# An antibody against an anti-anti-sigma factor, residue by residue

An arginine stood at the heart of this site, on a helix within reach of both antibody chains. It belonged to our target, an anti-anti-sigma factor from a Rhodospirillaceae bacterium. Every structure here was computed, and every gain or loss in binding was a prediction rather than a measurement.

The target's sequence was: MEYNTSKIADGLEVDLIGRLTFDEHTVCRQLIRELTEDDSNNKIINLSNLEFIDSAGLGLLLRIQDACSKAGQTLSLRVLSDGQVQKMLQVARFDQLVPYV

The starting antibody Fv was: VH: EVQLVQSGAEVKKPGASVKVSCKASGYTFTDYEIYWVRQAPGQGLEWIGEIYPDDGETNFNEKFKSRATLTVDTSTSTAYLELSSLRSEDTAVYYCARDYDGAYWGQGTLVTVSS VL: DIQMTQSPSSLSASVGDRVTITCKASQNILGILAWFQQKPGKAPKGLIRSASTLLSGVPSRFSGSGSGTDFTLTISSLQPEDFATYYCQQNLGAPLTFGQGTKVEIK

Folding the sequences together gives this model.
Amino acid sequence: MEYNTSKIADGLEVDLIGRLTFDEHTVCRQLIRELTEDDSNNKIINLSNLEFIDSAGLGLLLRIQDACSKAGQTLSLRVLSDGQVQKMLQVARFDQLVPYV
Amino acid sequence: EVQLVQSGAEVKKPGASVKVSCKASGYTFTDYEIYWVRQAPGQGLEWIGEIYPDDGETNFNEKFKSRATLTVDTSTSTAYLELSSLRSEDTAVYYCARDYDGAYWGQGTLVTVSS
Amino acid sequence: DIQMTQSPSSLSASVGDRVTITCKASQNILGILAWFQQKPGKAPKGLIRSASTLLSGVPSRFSGSGSGTDFTLTISSLQPEDFATYYCQQNLGAPLTFGQGTKVEIK
């Protein structure tokens, strides 16, 4: 998995690219450091370019949210209306765990 | 090869503290959290807390939060659990583990608390 | 806190039997559930992650299934080395919680 970071008004948005699975643990720790070291309060993970996610990947997103919350920051997700990633999030009712923008 | 090697058994009196070490090898220590679990004799597994070695952030089971301290020394790739104000019910085997799926465990450290 | 309830608490079985152990979460855990085997005097050994993914070196007679709140560990043909206590664990979030354990004994 790769990611790109962009400044937005009052926040930081991160585009995830590729696959978010169990093997992405190291990249997610790097991402957590980048998010929490940025002092803006509003953080967005954009899943629009993510090709695949599994249940382990959902767990990694929750760990990112926990880290942002401890830093006093709010994490939200940008989710497409279709595709494998949207379907996985829908089945998991992930909107009940992490707010969507 | 990933290994977690813990310090040896301890015998303590009530009211004392104990510090258990967990030395990691075979991977980049700062990339993975370490969590601590205990098991009283004949009982199940109880999660104590976790620490992220890269920034020192912790999460605790509320039951232990007031008495447990988790630290790391990244120069030696070692995690520590310190448990204070020991009681007889703290007698247990204490384990460190890596990975949130429980793939890698230390061998365990018996802590006995007796008057 | 997410409570994990295993059943049965113990069972007796013969070599070659099919064994099924269940684990129920008090809330949706998405499938972020691990299974462990523990023999007396030993550290737990991971068997399954993410409800159904076998860890490296685990025999194919072990399988896991389930999602949401209801999960199952199955041993398709019990072997002598499988007599142990089995634990489920949720890893959705802190505090991480374990089931009470299921002791599998030889009949």

Numbering ran sequentially along each chain, not by an antibody scheme. That arginine was target R63. The heavy chain also met target F22, H25, R29 and K70, while the light chain covered a hydrophobic patch made of target L58, L62, A92 and F94.

## Around target R63, H25 and F22

We begin with E to D at heavy-chain position 50, where the glutamate only grazed target R63. This substitution was expected to hurt badly, so the starting antibody remained the working design. The variant could not be placed reliably on the target. Aspartate keeps the charge but shortens its reach, which may have mattered, although so faint a contact hardly explained the loss.

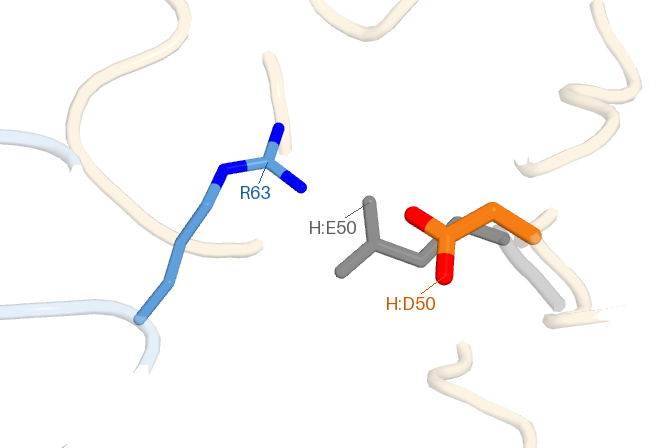
E to D at heavy-chain position 50 beside target R63, with the old side chain in gray, the new one in orange and the target in blue. The close-ups each come from a single predicted structure, whose polar contacts are dashed; the description keeps to bonds found in a majority of the models.

The next variant paired Y to L at heavy-chain position 32 with G to S at light-chain position 31. The tyrosine had rested against target H25, and the glycine had brushed target S55. Together, the substitutions were expected to hurt severely and were dropped. No dependable complex emerged. Losing a ring beside the histidine was one possible cause and crowding by the serine another, but the two could not be separated.

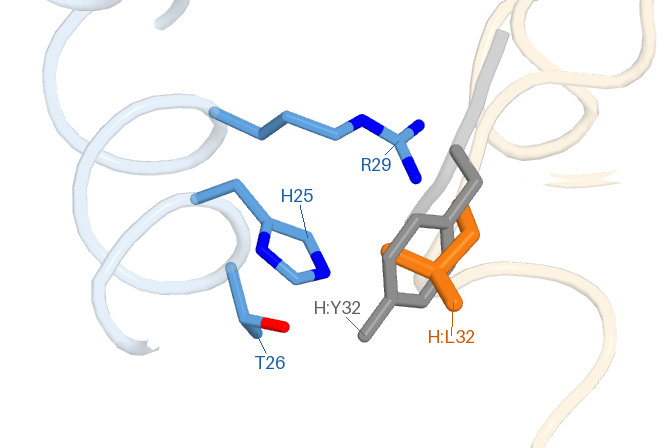
Y to L at heavy-chain position 32, with target H25, T26 and R29.

Then came Y to W at heavy-chain position 32, along with Y to Q at heavy-chain position 100. The first tyrosine had touched target H25, and the second had lain against target F22, H25, L60 and R63. The pair was expected to help, and this variant became the working design.

The tryptophan reached F22 as well as H25, while the glutamine traded the old packing for a hydrogen bond to R63. Light-chain L30 gained a backbone hydrogen bond to target S55, although hydrogen bonds from light-chain N28 to the target A92 backbone and from light-chain N91 to R63 disappeared. Perhaps the larger ring took over at F22 while the amide suited the arginine, but this variant alone could credit neither.

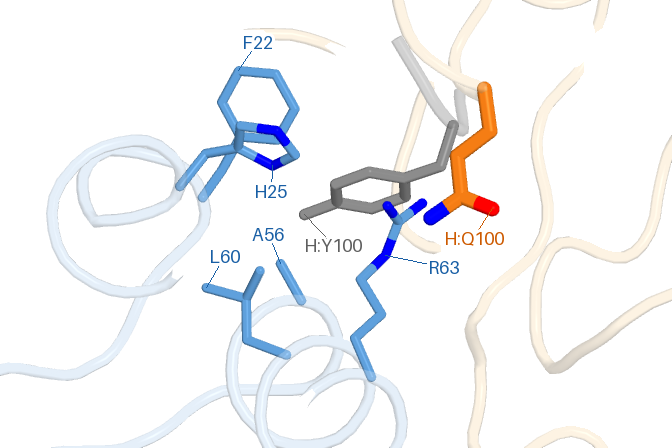
Y to Q at heavy-chain position 100, among target F22, H25, A56, L60 and R63.

On that background, Y to L at heavy-chain position 35 was combined with R to P at light-chain position 49. The tyrosine had just reached target R63, and the arginine, a framework residue, had leaned on target F22. This combination was expected to hurt greatly and was discarded.

The proline still met F22, but the leucine found no lasting contact. Target R63 gained a salt bridge to heavy-chain D99 and lost its hydrogen bond to heavy-chain Q100, and the bond to target S55 went too. Either substitution might have disturbed the support beneath the loops.

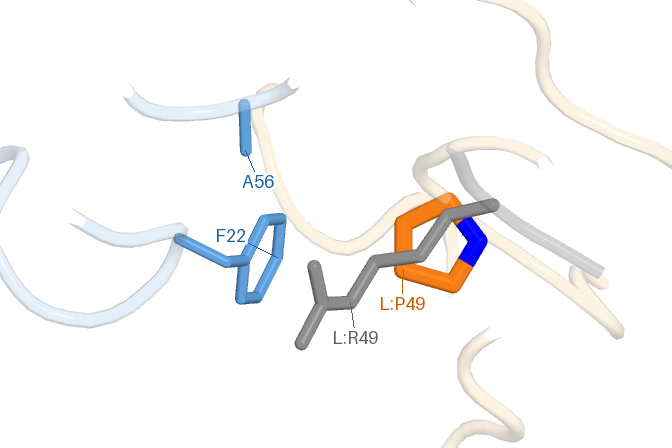
R to P at light-chain position 49, with target F22 and A56.

W to Y at heavy-chain position 32 followed, replacing the ring that spanned target F22 and H25 while keeping heavy-chain Q100. The reversal was expected to hurt, so tryptophan stayed. Tyrosine reached only H25, and light-chain L30 lost its bond to target S55. This isolated a contribution from the tryptophan, probably through its broader face. Whether the glutamine had contributed anything remained open.

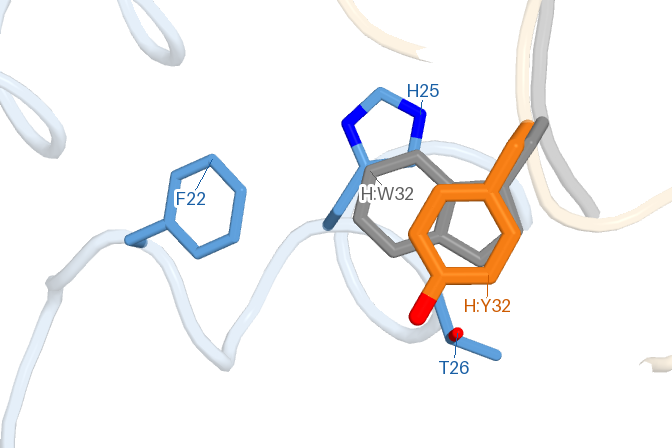
W to Y at heavy-chain position 32, beside target F22, H25 and T26.

## Target L62 and the site's arginines

Across the interface, the next variant made L to Y at light-chain position 92, where leucine had nestled against target L62. It was expected to hurt a great deal, and leucine was retained. The tyrosine kept that contact and added target L97, but backbone hydrogen bonds were lost between heavy-chain T58 and target K70 and between light-chain L30 and target S55. The bulkier ring may have gained its extra packing by shifting the whole antibody.

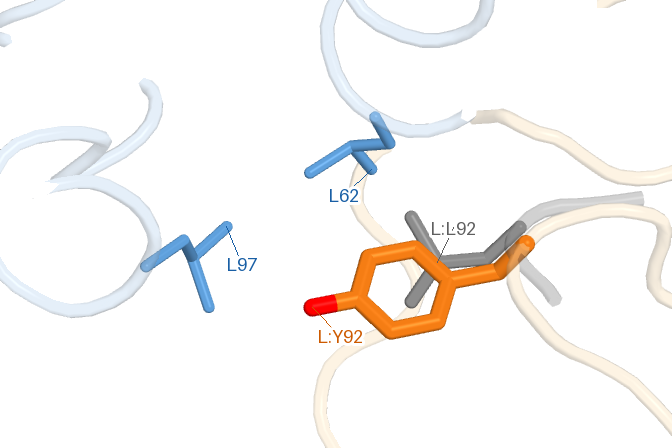
L to Y at light-chain position 92, with target L62 and L97.

What about E to V at heavy-chain position 33? The glutamate had formed a hydrogen bond with target H25 and a salt bridge with target R63. Replacing it was expected to hurt, and the working design stood. Valine made no stable contact, and R63 lost its hydrogen bonds to heavy-chain Y52 and Q100. New salt bridges, from heavy-chain D99 to R63 and from heavy-chain E57 to target K70, apparently could not make up for that polar network.

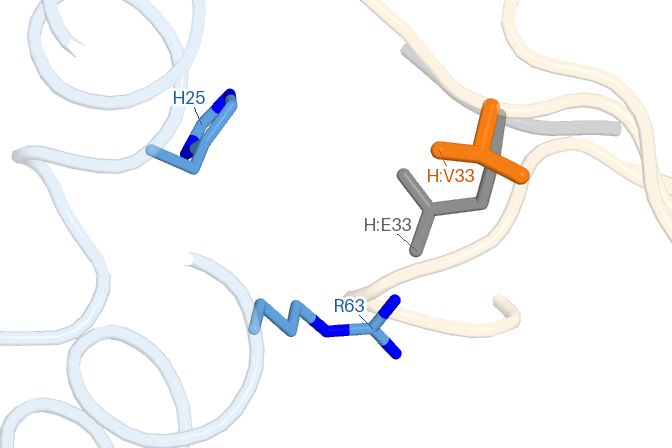
E to V at heavy-chain position 33, with target H25 and R63.

Another variant carried D to W at heavy-chain position 54, where aspartate had formed salt bridges with target R29 and R33. This was expected to hurt sharply and was set aside. No trustworthy arrangement of the complex was found. A small acid complements neighboring arginines, so the likely trouble was lost charge, added bulk or both.

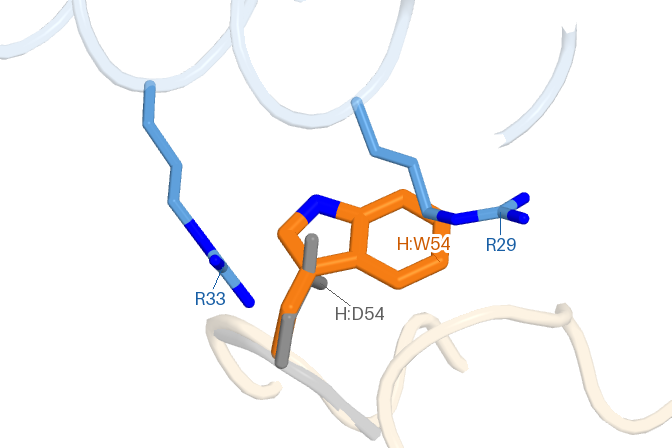
D to W at heavy-chain position 54, near target R29 and R33.

## The flanks of the site

Next, W to N at heavy-chain position 32 accompanied Y to W at heavy-chain position 52. The old tryptophan had covered target F22 and H25, while the tyrosine had lain along target R29 and hydrogen-bonded to target R63. The pairing was expected to hurt heavily and went no further. The antibody's placement became uncertain. Asparagine probably lacked the surface to cover F22 and H25, and the new tryptophan had no hydroxyl to offer R63, but their shares of the loss were unknown.

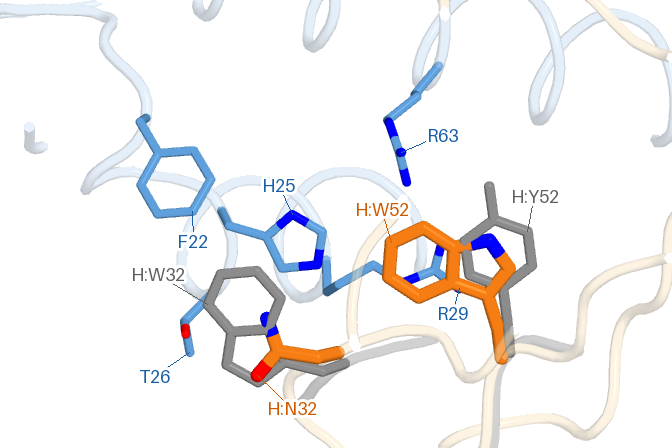
Y to W at heavy-chain position 52 and W to N at heavy-chain position 32, laid onto the earlier design's pose with target F22, H25, T26, R29 and R63.

R to Y at light-chain position 49 put an aromatic ring where arginine had met target F22. The substitution was expected to hurt and was not kept. Tyrosine still touched F22, and new contacts included heavy-chain D101 against F22 and a salt bridge from heavy-chain D99 to target R63. The backbone bond to target S55 vanished, however, suggesting that the light chain sat differently.

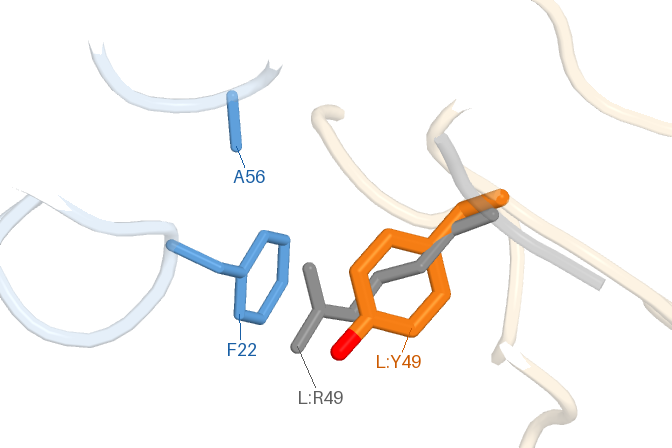
R to Y at light-chain position 49, beside target F22 and A56.

R to F at light-chain position 49 replaced the same arginine against target F22, this time with a ring lacking the hydroxyl. Phenylalanine was expected to hurt badly, and arginine again stayed. The F22 contact survived and the S55 bond did not. Since proline, tyrosine and phenylalanine all touched F22, that contact alone could not explain the preference. Arginine's charge or flexibility may have mattered.

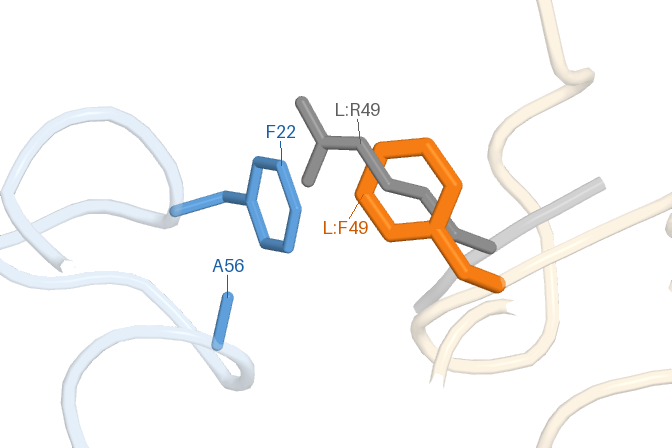
R to F at light-chain position 49, beside target F22 and A56.

Then came D to E at heavy-chain position 31, where aspartate had touched target T26 and made a backbone hydrogen bond to target H25. Predicted binding was essentially unchanged, so aspartate was kept. Glutamate preserved the same contacts, plausibly because a bond made through the backbone depends little on side-chain length.

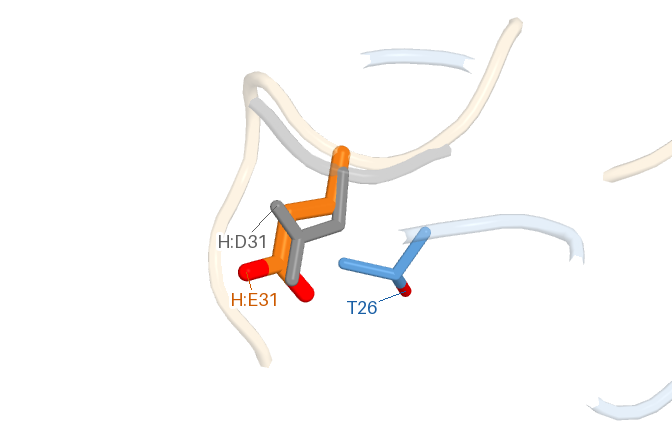
D to E at heavy-chain position 31, next to target T26.

The following variant joined W to H at heavy-chain position 32 with L to Y at light-chain position 30. The tryptophan had spanned target F22 and H25. The leucine had fitted against target L58, A92 and F94, with its backbone bonded to target S55. These substitutions were expected to hurt severely, and neither was adopted. With no reliable complex to inspect, the cause stayed uncertain: histidine may have been too small for one flank, or tyrosine too large for the other.

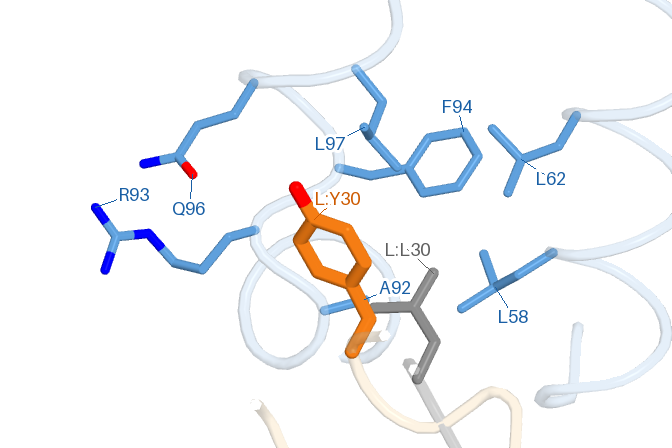
L to Y at light-chain position 30, among target L58, L62, A92, R93, F94, Q96 and L97.

## Target R29 and the helix from R63 to K70

D to N at heavy-chain position 55 exchanged an acid, salt-bridged to target R29, for a neutral amide of similar size. It was expected to help, and it entered the working design.

The asparagine only skimmed R29, and heavy-chain D54 lost its salt bridge to target R33. Meanwhile, heavy-chain E57 gained packing and a salt bridge with target K70, though it also came near the like charge of target D66. Thinning a cluster of acids may have let this loop settle differently, but such mixed changes did not fully explain the gain.

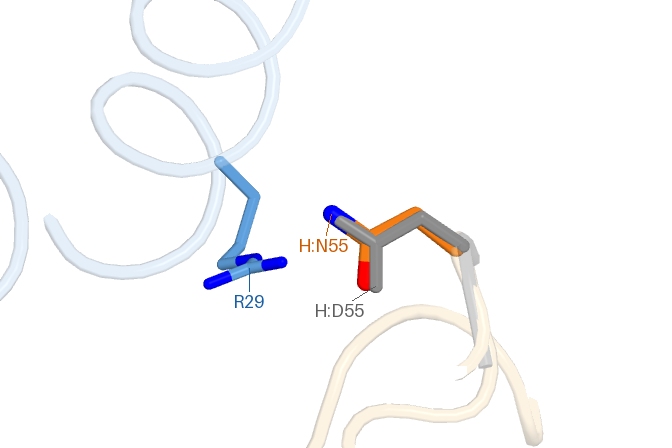
D to N at heavy-chain position 55, with target R29.

In the same loop came E to D at heavy-chain position 57. The glutamate had formed salt bridges with target R29 and K70, pressed against K70 and sat close to target D66. Shortening it was expected to help, and the substitution was carried forward. Aspartate kept the K70 packing without the salt bridges or the close approach to D66, which now accepted a hydrogen bond from heavy-chain N59. Relief from repulsion, together with that new bond, probably outweighed the lost ion pairs.

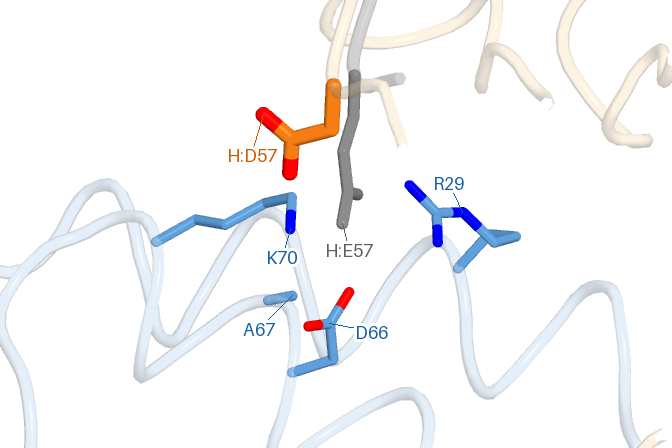
E to D at heavy-chain position 57, with target R29, D66, A67 and K70.

N to K at heavy-chain position 59 was then paired with L to R at light-chain position 30. The asparagine had hydrogen-bonded to target D66 and K70, while the leucine had held target S55 through its backbone and target L58, A92 and F94 through packing. The variant was expected to hurt greatly and was rejected. It yielded no convincing placement. Lysine might have been repelled by K70, and arginine would have brought charge into a hydrophobic patch, but neither was tested alone.

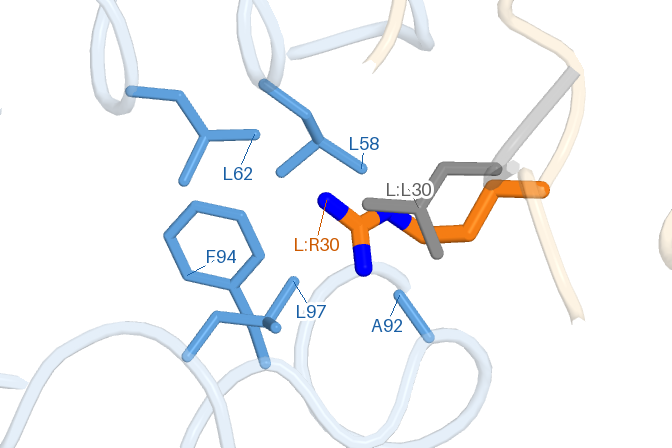
L to R at light-chain position 30, laid onto the earlier design's pose with target L58, L62, A92, F94 and L97.

G to N at light-chain position 93 added a side chain where glycine had made only glancing contact with target R63. The addition was expected to hurt, so glycine remained. Asparagine found no consistent partner, and the contacts offered little explanation. The loop may have needed glycine's backbone freedom.

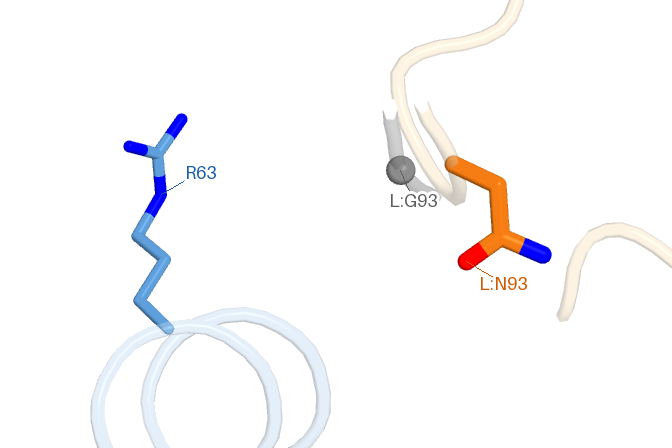
G to N at light-chain position 93, near target R63.

## The interface as a whole

The best design overall was: VH: EVQLVQSGAEVKKPGASVKVSCKASGYTFTDWEIYWVRQAPGQGLEWIGEIYPDNGDTNFNEKFKSRATLTVDTSTSTAYLELSSLRSEDTAVYYCARDQDGAYWGQGTLVTVSS VL: DIQMTQSPSSLSASVGDRVTITCKASQNILGILAWFQQKPGKAPKGLIRSASTLLSGVPSRFSGSGSGTDFTLTISSLQPEDFATYYCQQNLGAPLTFGQGTKVEIK

It carried four heavy-chain substitutions: Y to W at position 32, D to N at position 55, E to D at position 57 and Y to Q at position 100. Together, they were expected to help greatly relative to the start, and the interface was modelled with confidence.

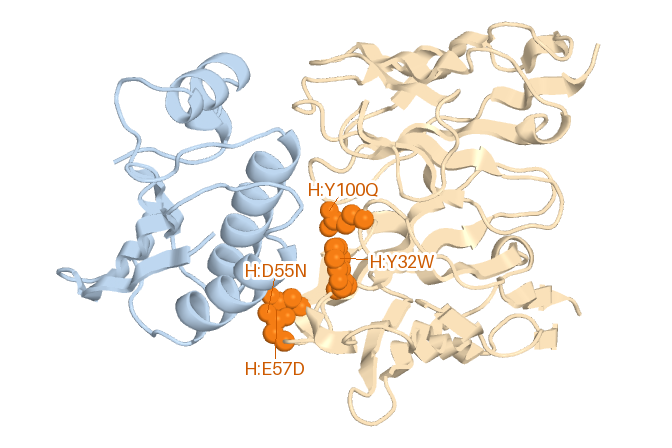
The whole final complex, with the target in pale blue, the binder in pale orange and the side chains that differ from the start as orange spheres.

So what did this target want? The predictions favored a broad aromatic ring at heavy-chain position 32, across target F22 and H25. Around target R63 they favored polar partners: heavy-chain Q100 supplied a hydrogen bond, though its own benefit was never isolated, and glutamates were preferred at heavy-chain positions 33 and 50, though neither was a clear contact in the final model. Heavy-chain Y52 and D54 gave target R29 a ring and an acid. Nearby, the preference was for a neutral amide at heavy-chain position 55 and a short acid at 57, with heavy-chain N59 bonding to target D66 and K70.

On the light chain, the predictions favored keeping leucines at positions 30 and 92 against the hydrophobic patch, arginine at 49 and glycine at 93. They argued against large rings at heavy-chain position 54 and light-chain positions 49 and 92 and, from paired substitutions only, against bulk or charge at light-chain position 30. They also cautioned against simply collecting contacts: variants that added packing but lost the backbone bond to target S55 were expected to hurt, while giving up salt bridges at heavy-chain positions 55 and 57 was expected to help.